Engineer: The target is a DUF1870 family protein from Alphaproteobacteria: MTPAEFRVLREGLGLAERDVSMLTLATETQIKMWERGSEPVPEREGGLVADLDREVERRLAEALVRAVSREEITLKLFKNAMDFKKAGPDMSPIPPMLAYRCHCALVGRLARALRRDGKTVDIVYS

The starting nanobody, numbered sequentially, is: EVQLVESGGGVVQPGRSLRLSCAASGFTFSSSAMHWVRQAPGKGLEWIGNILSDGDTFYNPSLKSLVTISRDDSTNTLYLQMNSLRAEDTAIYYCARGSPGLPVFEDEPLFDSWGKGTLVTVSS

Computed backbone of the complex, before any changes:
Amino acid sequence: MTPAEFRVLREGLGLAERDVSMLTLATETQIKMWERGSEPVPEREGGLVADLDREVERRLAEALVRAVSREEITLKLFKNAMDFKKAGPDMSPIPPMLAYRCHCALVGRLARALRRDGKTVDIVYS
Amino acid sequence: EVQLVESGGGVVQPGRSLRLSCAASGFTFSSSAMHWVRQAPGKGLEWIGNILSDGDTFYNPSLKSLVTISRDDSTNTLYLQMNSLRAEDTAIYYCARGSPGLPVFEDEPLFDSWGKGTLVTVSS
């Protein structure tokens, strides 16, 4: 995984360097060095971020199947991490501390994909 | 088949405590978020709180001091401890499973499975 690919994955999930630090147990300084290309991205830590992206993409594919017959779609976005946790979605295997960020990324990707397919899409707070 | 069976309801005097149980089967209980919801006679559903797969709990602020939710993953059992019961706590109490997928469409339910409920009557 290249430094640029690692940065693209992190930003595409809506993760700050702090979030990746919690996931990988690497320091924010180390993550900055990986993204700048000052050090190579370790295979394990790069793989952890890639696994999150793959899980979000899997959930996106499932949501698109559920939407096939719909022409007008309203998506829900939880306003904050607390409201998300109160609803209690099972996001396994996504770590709970990252689940809200992954939810936000999923809703954004889903809205974009559905609009590309010509559907009418609104996003509302849950 | 997902099954949720509440028990422990009945008639109780004001000021007393009661523990409700919910026996779960047909799914991986230890990976699921579980909720308690109640419905008083003639009222809408009121969310009581939840417990996530990692043991974190969240409560309706109006009930936070009166209730405790716990789980036993070895017996697939969800619990609701209620203290200092009042007449307004008379309701049907339901356990519910949080939807195992992330519900992103507005019309998708947050809870995909419900028990039949257990009646708690607080009578002076």
């Amino acid at each position: 995984m290249t430094p640029a690919e690692f940065r693209v994955l992190r930003e595409g999930l809506g993760l700050a360097e702090r979030d990746v630090s919690m996931l990988t147990l690497a320091t924010e300084t180390q993550i900055k060095m990986w993204e700048r290309g000052s050090e190579p991205v370790p295979e394990r830590e790069g793989g952890l971020v890639a696994d999150l992206d793959r899980e979000v993409e899997r959930r996106l594919a499932e949501a698109l199947v559920r939407a096939v017959s719909r022409e007008e779609i309203t998506l829900k976005l939880f306003k904050n991490a607390m409201d998300f946790k109160k609803a209690g979605p099972d996001m396994s295997p996504i770590p709970p501390m990252l689940a809200y960020r992954c939810h936000c990324a999923l809703v954004g990707r889903l809205a974009r994909a559905l609009r590309r397919d010509g559907k009418t899409v609104d996003i509302v707070y849950s | 088949e997902v099954q949720l069976v509440e028990s422990g309801g009945g008639v109780v005097q004001p000021g007393r405590s009661l523990r409700l149980s919910c026996a779960a089967s047909g799914f991986t209980f230890s990976s699921s978020a579980m909720h308690w919801v109640r419905q008083a006679p003639g009222k809408g559903l009121e969310w009581i709180g939840n417990i996530l797969s990692d043991g974190d709990t969240f409560y309706n602020p109006s009930l936070k001091s009166l209730v405790t939710i716990s789980r036993d993953d070895s017996t697939n059992t969800l619990y609701l401890q209620m203290n200092s019961l009042r007449a307004e706590d008379t309701a049907i109490y339901y356990c519910a499973r949080g939807s195992p997928g992330l519900p992103v469409f507005e019309d998708e339910p947050l809870f995909d499975s419900w028990g039949k409920g257990t009646l708690v009557t607080v009578s002076s």

Analyst: All structures and binding effects here are predicted, not measured.

Engineer: The binder's Ser31 grazes target Asp90. Tighter or looser predicted binding after S31R?

Analyst: Neither, really. Arginine also only brushes Asp90, apparently leaving its charge unpaired. The starting design remains the incumbent, the best so far.

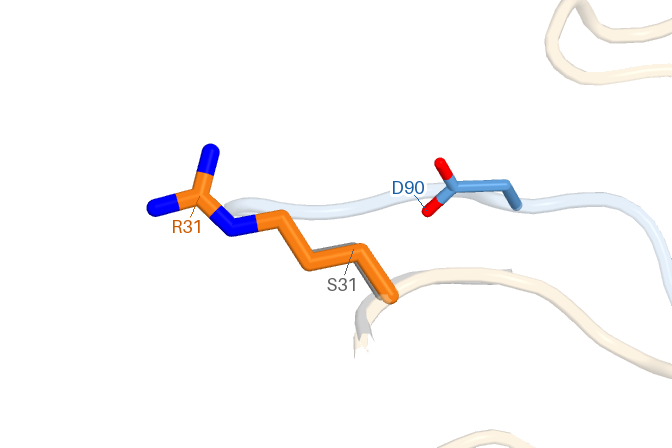
S31R beside target Asp90, with the old side chain gray, the new orange and the target blue. These views use one predicted model apiece and draw its polar contacts as dashes; the text counts only contacts that most of the models share.

Engineer: On the target, Ser99 skims Pro89 and Asp90, Leu102 meets Pro89, Met91 and Leu106, Pro103 touches Pro89, and Leu110 touches Ala87. In which direction does S99G+L102F+P103G+L110D push modelled binding?

Analyst: Downward, with no reliable placement of the binder. Two new glycines might make its CDR3 loop too flexible.

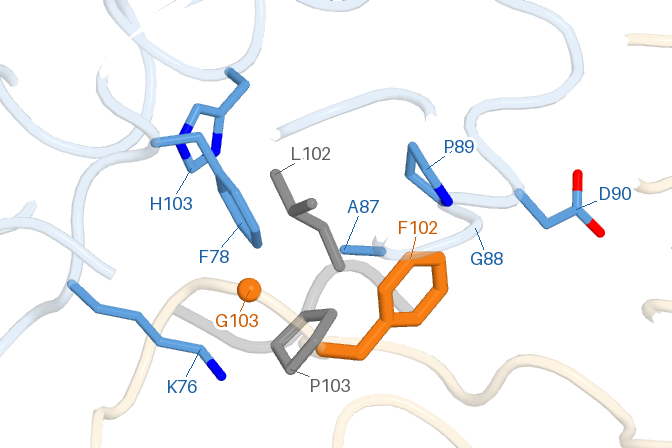
L102F+P103G near target Lys76, Pro89 and His103.

Engineer: Binder Glu106 pairs backbones with target Thr74, and Leu110 rests against target Ala87. Describe the change in predicted affinity from E106D+L110D.

Analyst: It holds steady, so the incumbent stays. Asp106 keeps the pairing, while Asp110 leaves Ala87. A new backbone bond from binder Gly101 to target Asp90 may compensate.

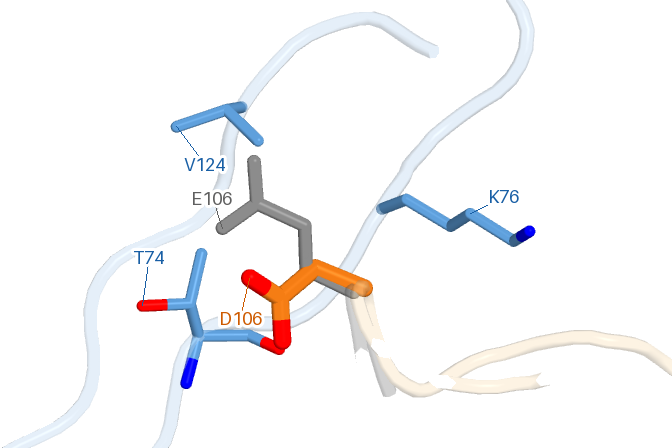
E106D beside target Thr74, Lys76 and Val124.

Engineer: Asn50 hydrogen-bonds to the target backbone at Lys85 and Lys86, Asp54 grazes target Pro96, and binder Leu102 and Glu106 sit as before. Tighter or looser after N50E+D54L+L102Y+E106F?

Analyst: Looser, by prediction, without a trustworthy structure. Losing Asn50's bonds is one possible cause.

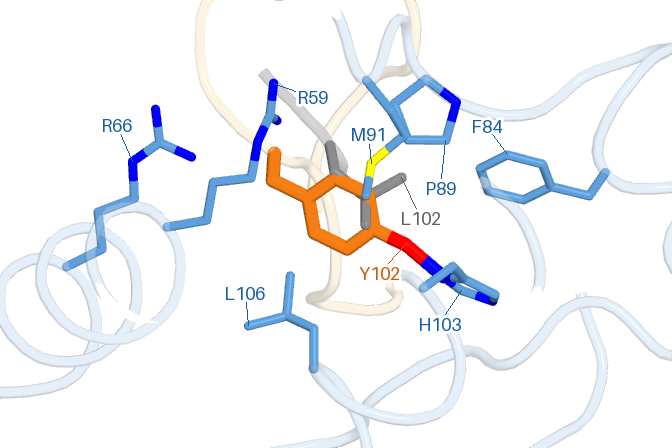
L102Y among target Pro89, Met91, His103 and Leu106.

Engineer: Leu52 brushes target Lys85 and Gly88, Phe58 lies against target Lys85 and Lys86, Gly101 lacks a steady partner, and Asp107 salt-bridges target Arg70. Which way does L52Y+F58P+G101L+D107P push computed binding?

Analyst: Downward, and the binding geometry is uncertain. The prolines remove contacting side chains and may distort the backbone.

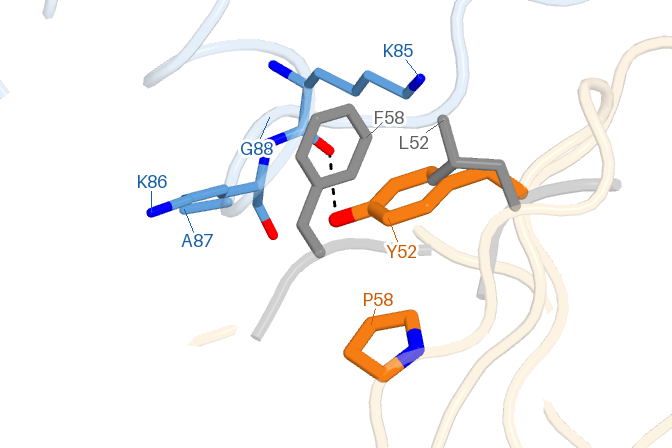
L52Y+F58P near target Lys85 and Lys86.

Engineer: Binder Gly98, in CDR3, makes no lasting contact. What happens to predicted affinity with G98S?

Analyst: It rises, making this candidate the incumbent. Ser98 hydrogen-bonds to the backbone of target Gly88, which seemingly outweighs Leu102 losing touch with target Leu106.

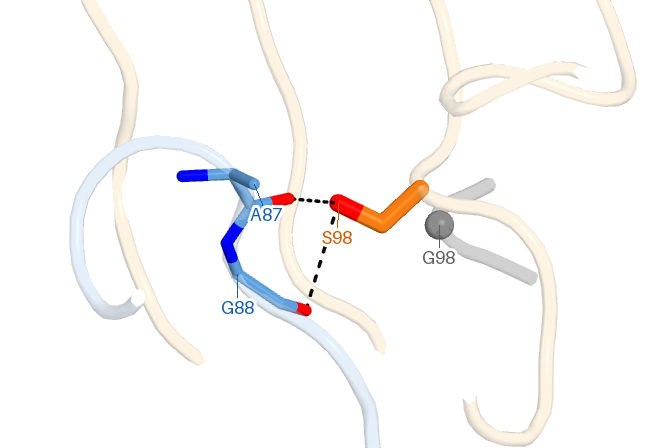
G98S beside target Ala87 and Gly88.

Engineer: Binder Ser31 now has no steady contact, and Glu106 still pairs with target Thr74. Tighter or looser after S31R+E106V?

Analyst: Tighter in the model, and both carry forward. Arg31 salt-bridges target Asp90, and Val106 keeps the backbone pairing, plausibly helped by valine's preference for strands. S31R alone was neutral, but on a different incumbent, so either mutation could contribute.

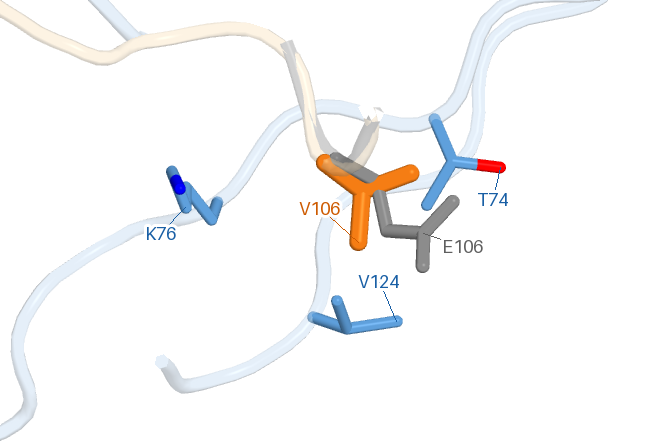
E106V beside target Thr74, Lys76 and Val124.

Engineer: Ala33 touches target Gly88, Leu52 and Asp56 contact target Lys85, and Leu102 now meets target Phe84. Describe the change in predicted affinity from A33V+L52H+D56E+L102W.

Analyst: It rises, and all four join the incumbent. Val33 stays against Gly88, His52 adds a hydrogen bond to Lys85's backbone, and Glu56 retains a salt bridge to that lysine. Trp102 nestles against target Met91, His103 and Leu106, its backbone bonding to target Arg66. The broad ring may fill this patch better, though its contribution isn't isolated.

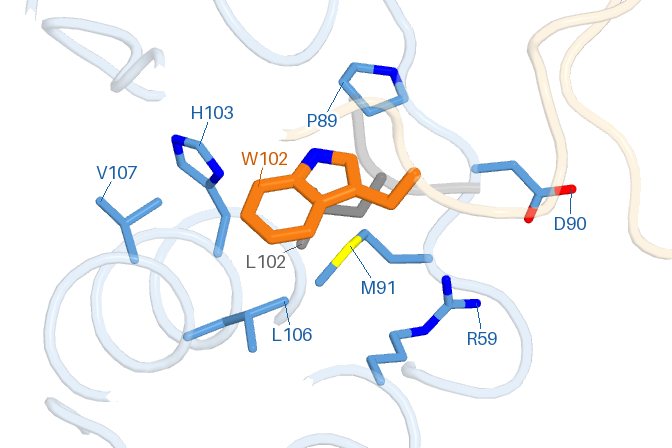
L102W among target Met91, His103 and Leu106.

Engineer: Trp102 occupies that patch, and Asp107 salt-bridges target Arg70. Which way does W102Y+D107W move expected binding?

Analyst: Downward. Tyr102 keeps the patch and hydrogen-bonds to target His103, while Trp107 leans on target Arg70 and Ile73. The lost salt bridge may matter, as may binder His52 leaving target Lys85.

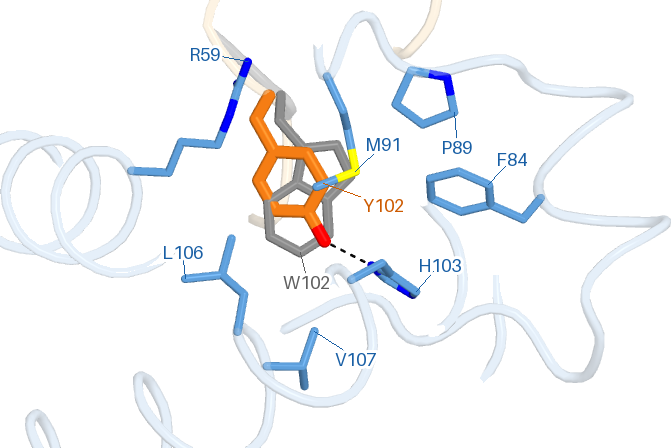
W102Y among target Pro89, Met91, His103 and Leu106.

Engineer: His52 and Glu56 hold target Lys85, Trp102 covers its patch, and Val106 touches target Thr74 and Lys76. Tighter or looser after H52L+E56D+W102L+V106E?

Analyst: Far looser, the prediction says. Leu52 and Asp56 hardly reach Lys85, Leu102 loses target His103 and Leu106, and Glu106 loses Lys76. These reversions probably weaken several sites together.

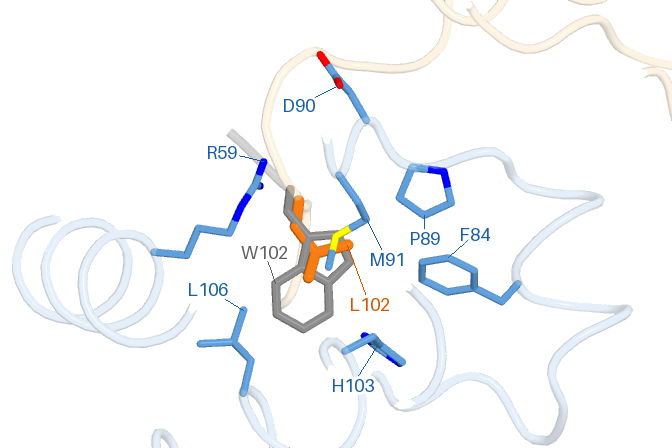
W102L near target Pro89, Met91, His103 and Leu106.

Engineer: Arg31 and Ser99 only skim target Asp90, with binder His52 and Trp102 placed as before. How does predicted affinity respond to R31S+H52N+S99G+W102L?

Analyst: It falls sharply. Ser31 and Gly99 still skim Asp90, but Asn52 and Glu56 let go of target Lys85, and Leu102 misses target Leu106. Those losses are the likelier causes.

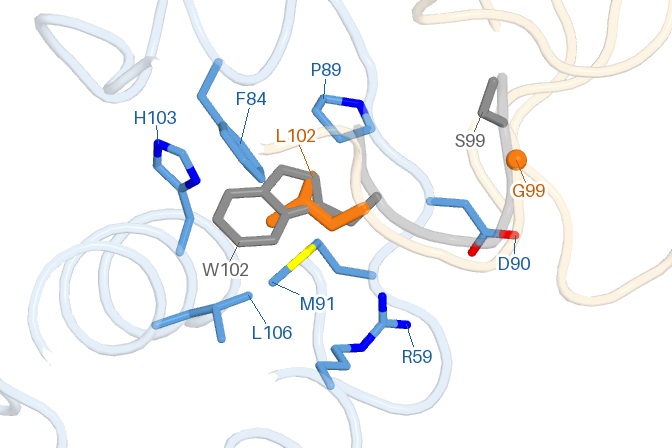
W102L+S99G near target Asp90, Met91 and Leu106.

Engineer: Phe105 sits among target Ala63, Arg66, Ala67, Arg70, Ile73, Leu75 and Leu110. Glu108 salt-bridges Arg66, Asn50 bonds to the target backbone, and Asp54 touches target Pro96. Where does N50Y+D54M+F105E+E108W push modelled binding?

Analyst: Steeply downward, with no dependable complex. Putting a charge into Phe105's largely hydrophobic pocket is a likely cost, though the other mutations could also hurt.

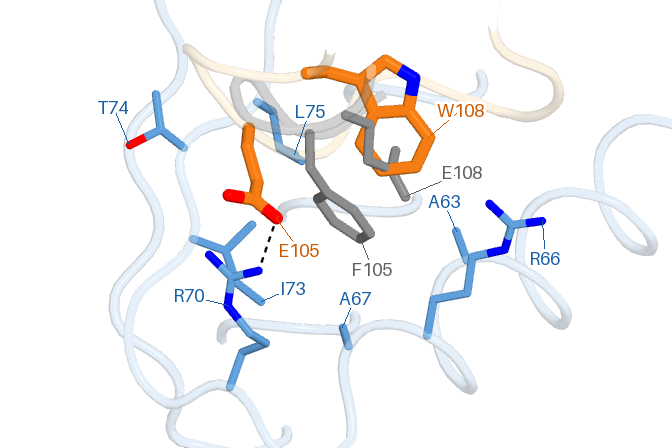
F105E+E108W near target Arg66, Arg70, Ile73 and Leu75.

Engineer: Val106 lies along target Thr74 and Lys76, and binder Leu110 grazes target Ala87 and Pro89. Tighter or looser predicted binding after V106D+L110P?

Analyst: Much looser. Asp106 keeps Thr74 but loses Lys76, and Pro110 has no stable contact. Aspartate was tolerated in place of glutamate, but may suit the strand less than valine does. Proline could also bend the loop.

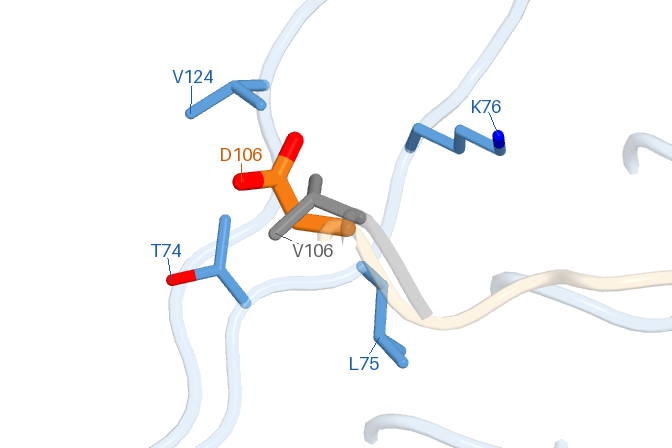
V106D beside target Thr74, Leu75 and Lys76.

Engineer: Binder His35 and Leu110 brush target Ala87, His52 holds target Lys85, and Asp107 pairs with target Arg70. Describe predicted affinity after H35I+H52Y+D107S+L110M.

Analyst: It drops greatly. Ile35 loses contact, Tyr52 shifts to target Pro96, and Ser107 only hydrogen-bonds to Arg70. Met110 gains packing against target Lys76, Phe78 and Pro89, apparently too little to offset the lost salt bridges to Lys85 and Arg70.

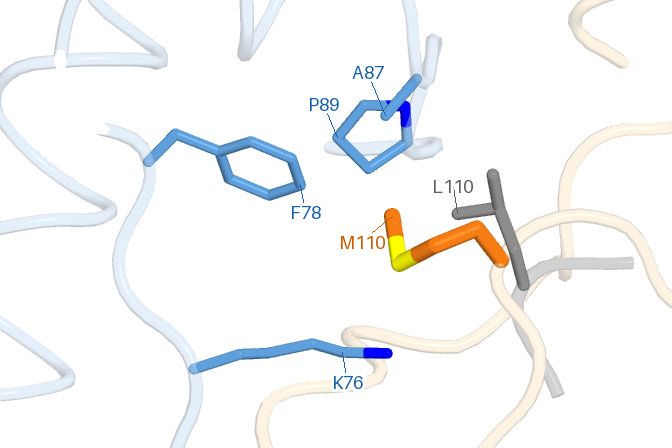
L110M near target Lys76, Phe78 and Pro89.

Engineer: Pro103's backbone bonds to target Lys76, His35 skims target Ala87, Glu56 pairs with target Lys85, and Trp102 fills its patch. In which direction does H35A+E56D+W102H+P103E push computed binding?

Analyst: Far downward, with no placement sure enough to show contacts. A smaller ring and the loss of proline's rigidity might both contribute.

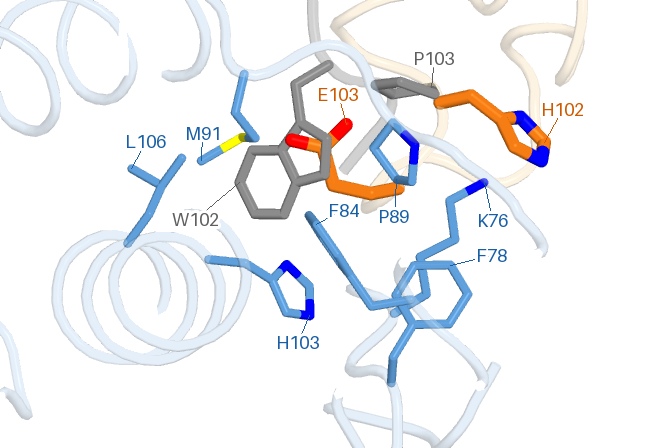
W102H+P103E, laid onto the incumbent's pose, near target Lys76, Met91 and His103.

Engineer: Ser98 bonds to the backbone of target Gly88. Tighter or looser after S98Q?

Analyst: Far looser, by prediction, although Gln98 keeps that bond. Val33 leaves Gly88, Trp47 leaves target Lys86, and Asn50 loses its bond to target Lys85. Despite new contacts with target Pro89 and Asp90, the longer side chain probably pushes the binder out of position.

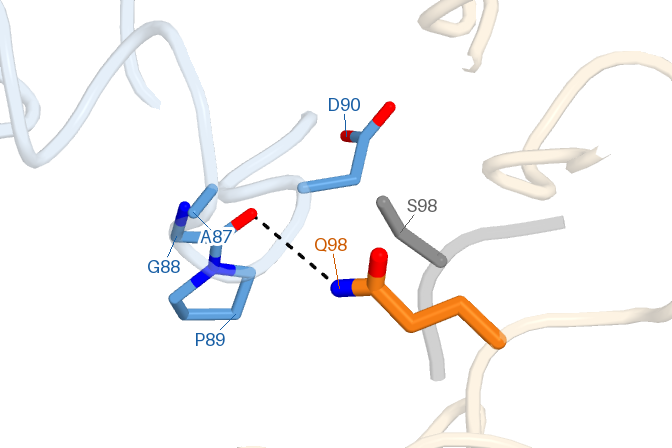
S98Q near target Ala87, Gly88, Pro89 and Asp90.

Engineer: Which candidate is best overall?

Analyst: The one carrying S31R+A33V+L52H+D56E+G98S+L102W+E106V, predicted to bind far better than the start, with a confidently modelled interface: EVQLVESGGGVVQPGRSLRLSCAASGFTFSRSVMHWVRQAPGKGLEWIGNIHSDGETFYNPSLKSLVTISRDDSTNTLYLQMNSLRAEDTAIYYCARSSPGWPVFVDEPLFDSWGKGTLVTVSS

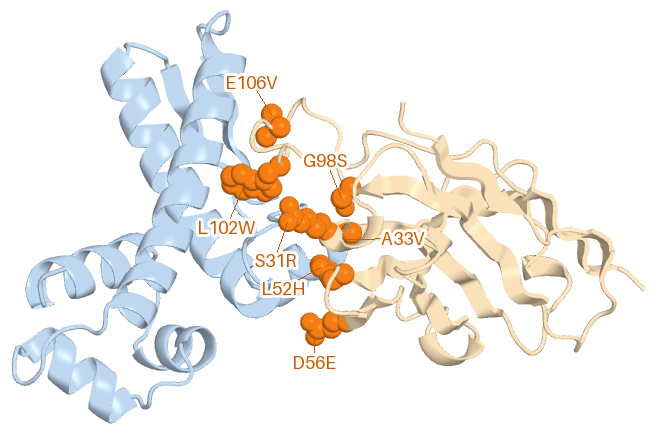
The final complex, with the target pale blue, the binder pale orange and mutated side chains as orange spheres.

Engineer: What does this target want from a binder?

Analyst: The predictions favor a CDR3 that pairs backbones with target Lys76 and Thr74 through Val104 and Val106. They favor aromatic anchors, with Phe105 in the hydrophobic pocket and Trp102 against target Met91, His103 and Leu106. Acidic Glu56, Asp107 and Glu108 complement target Lys85, Arg70 and Arg66, respectively. Binder Asn50 and His52 supply hydrogen bonds around target Lys85 and Lys86, where Trp47 and Phe58 add packing.

The clearest preference is for small, polar serine at binder position 98 over glycine or glutamine. The rest is inferred from contacts and combined mutations, which argue against shrinking Trp102, charging Phe105, making Val106 acidic, breaking those salt bridges or adding prolines to the binding loops.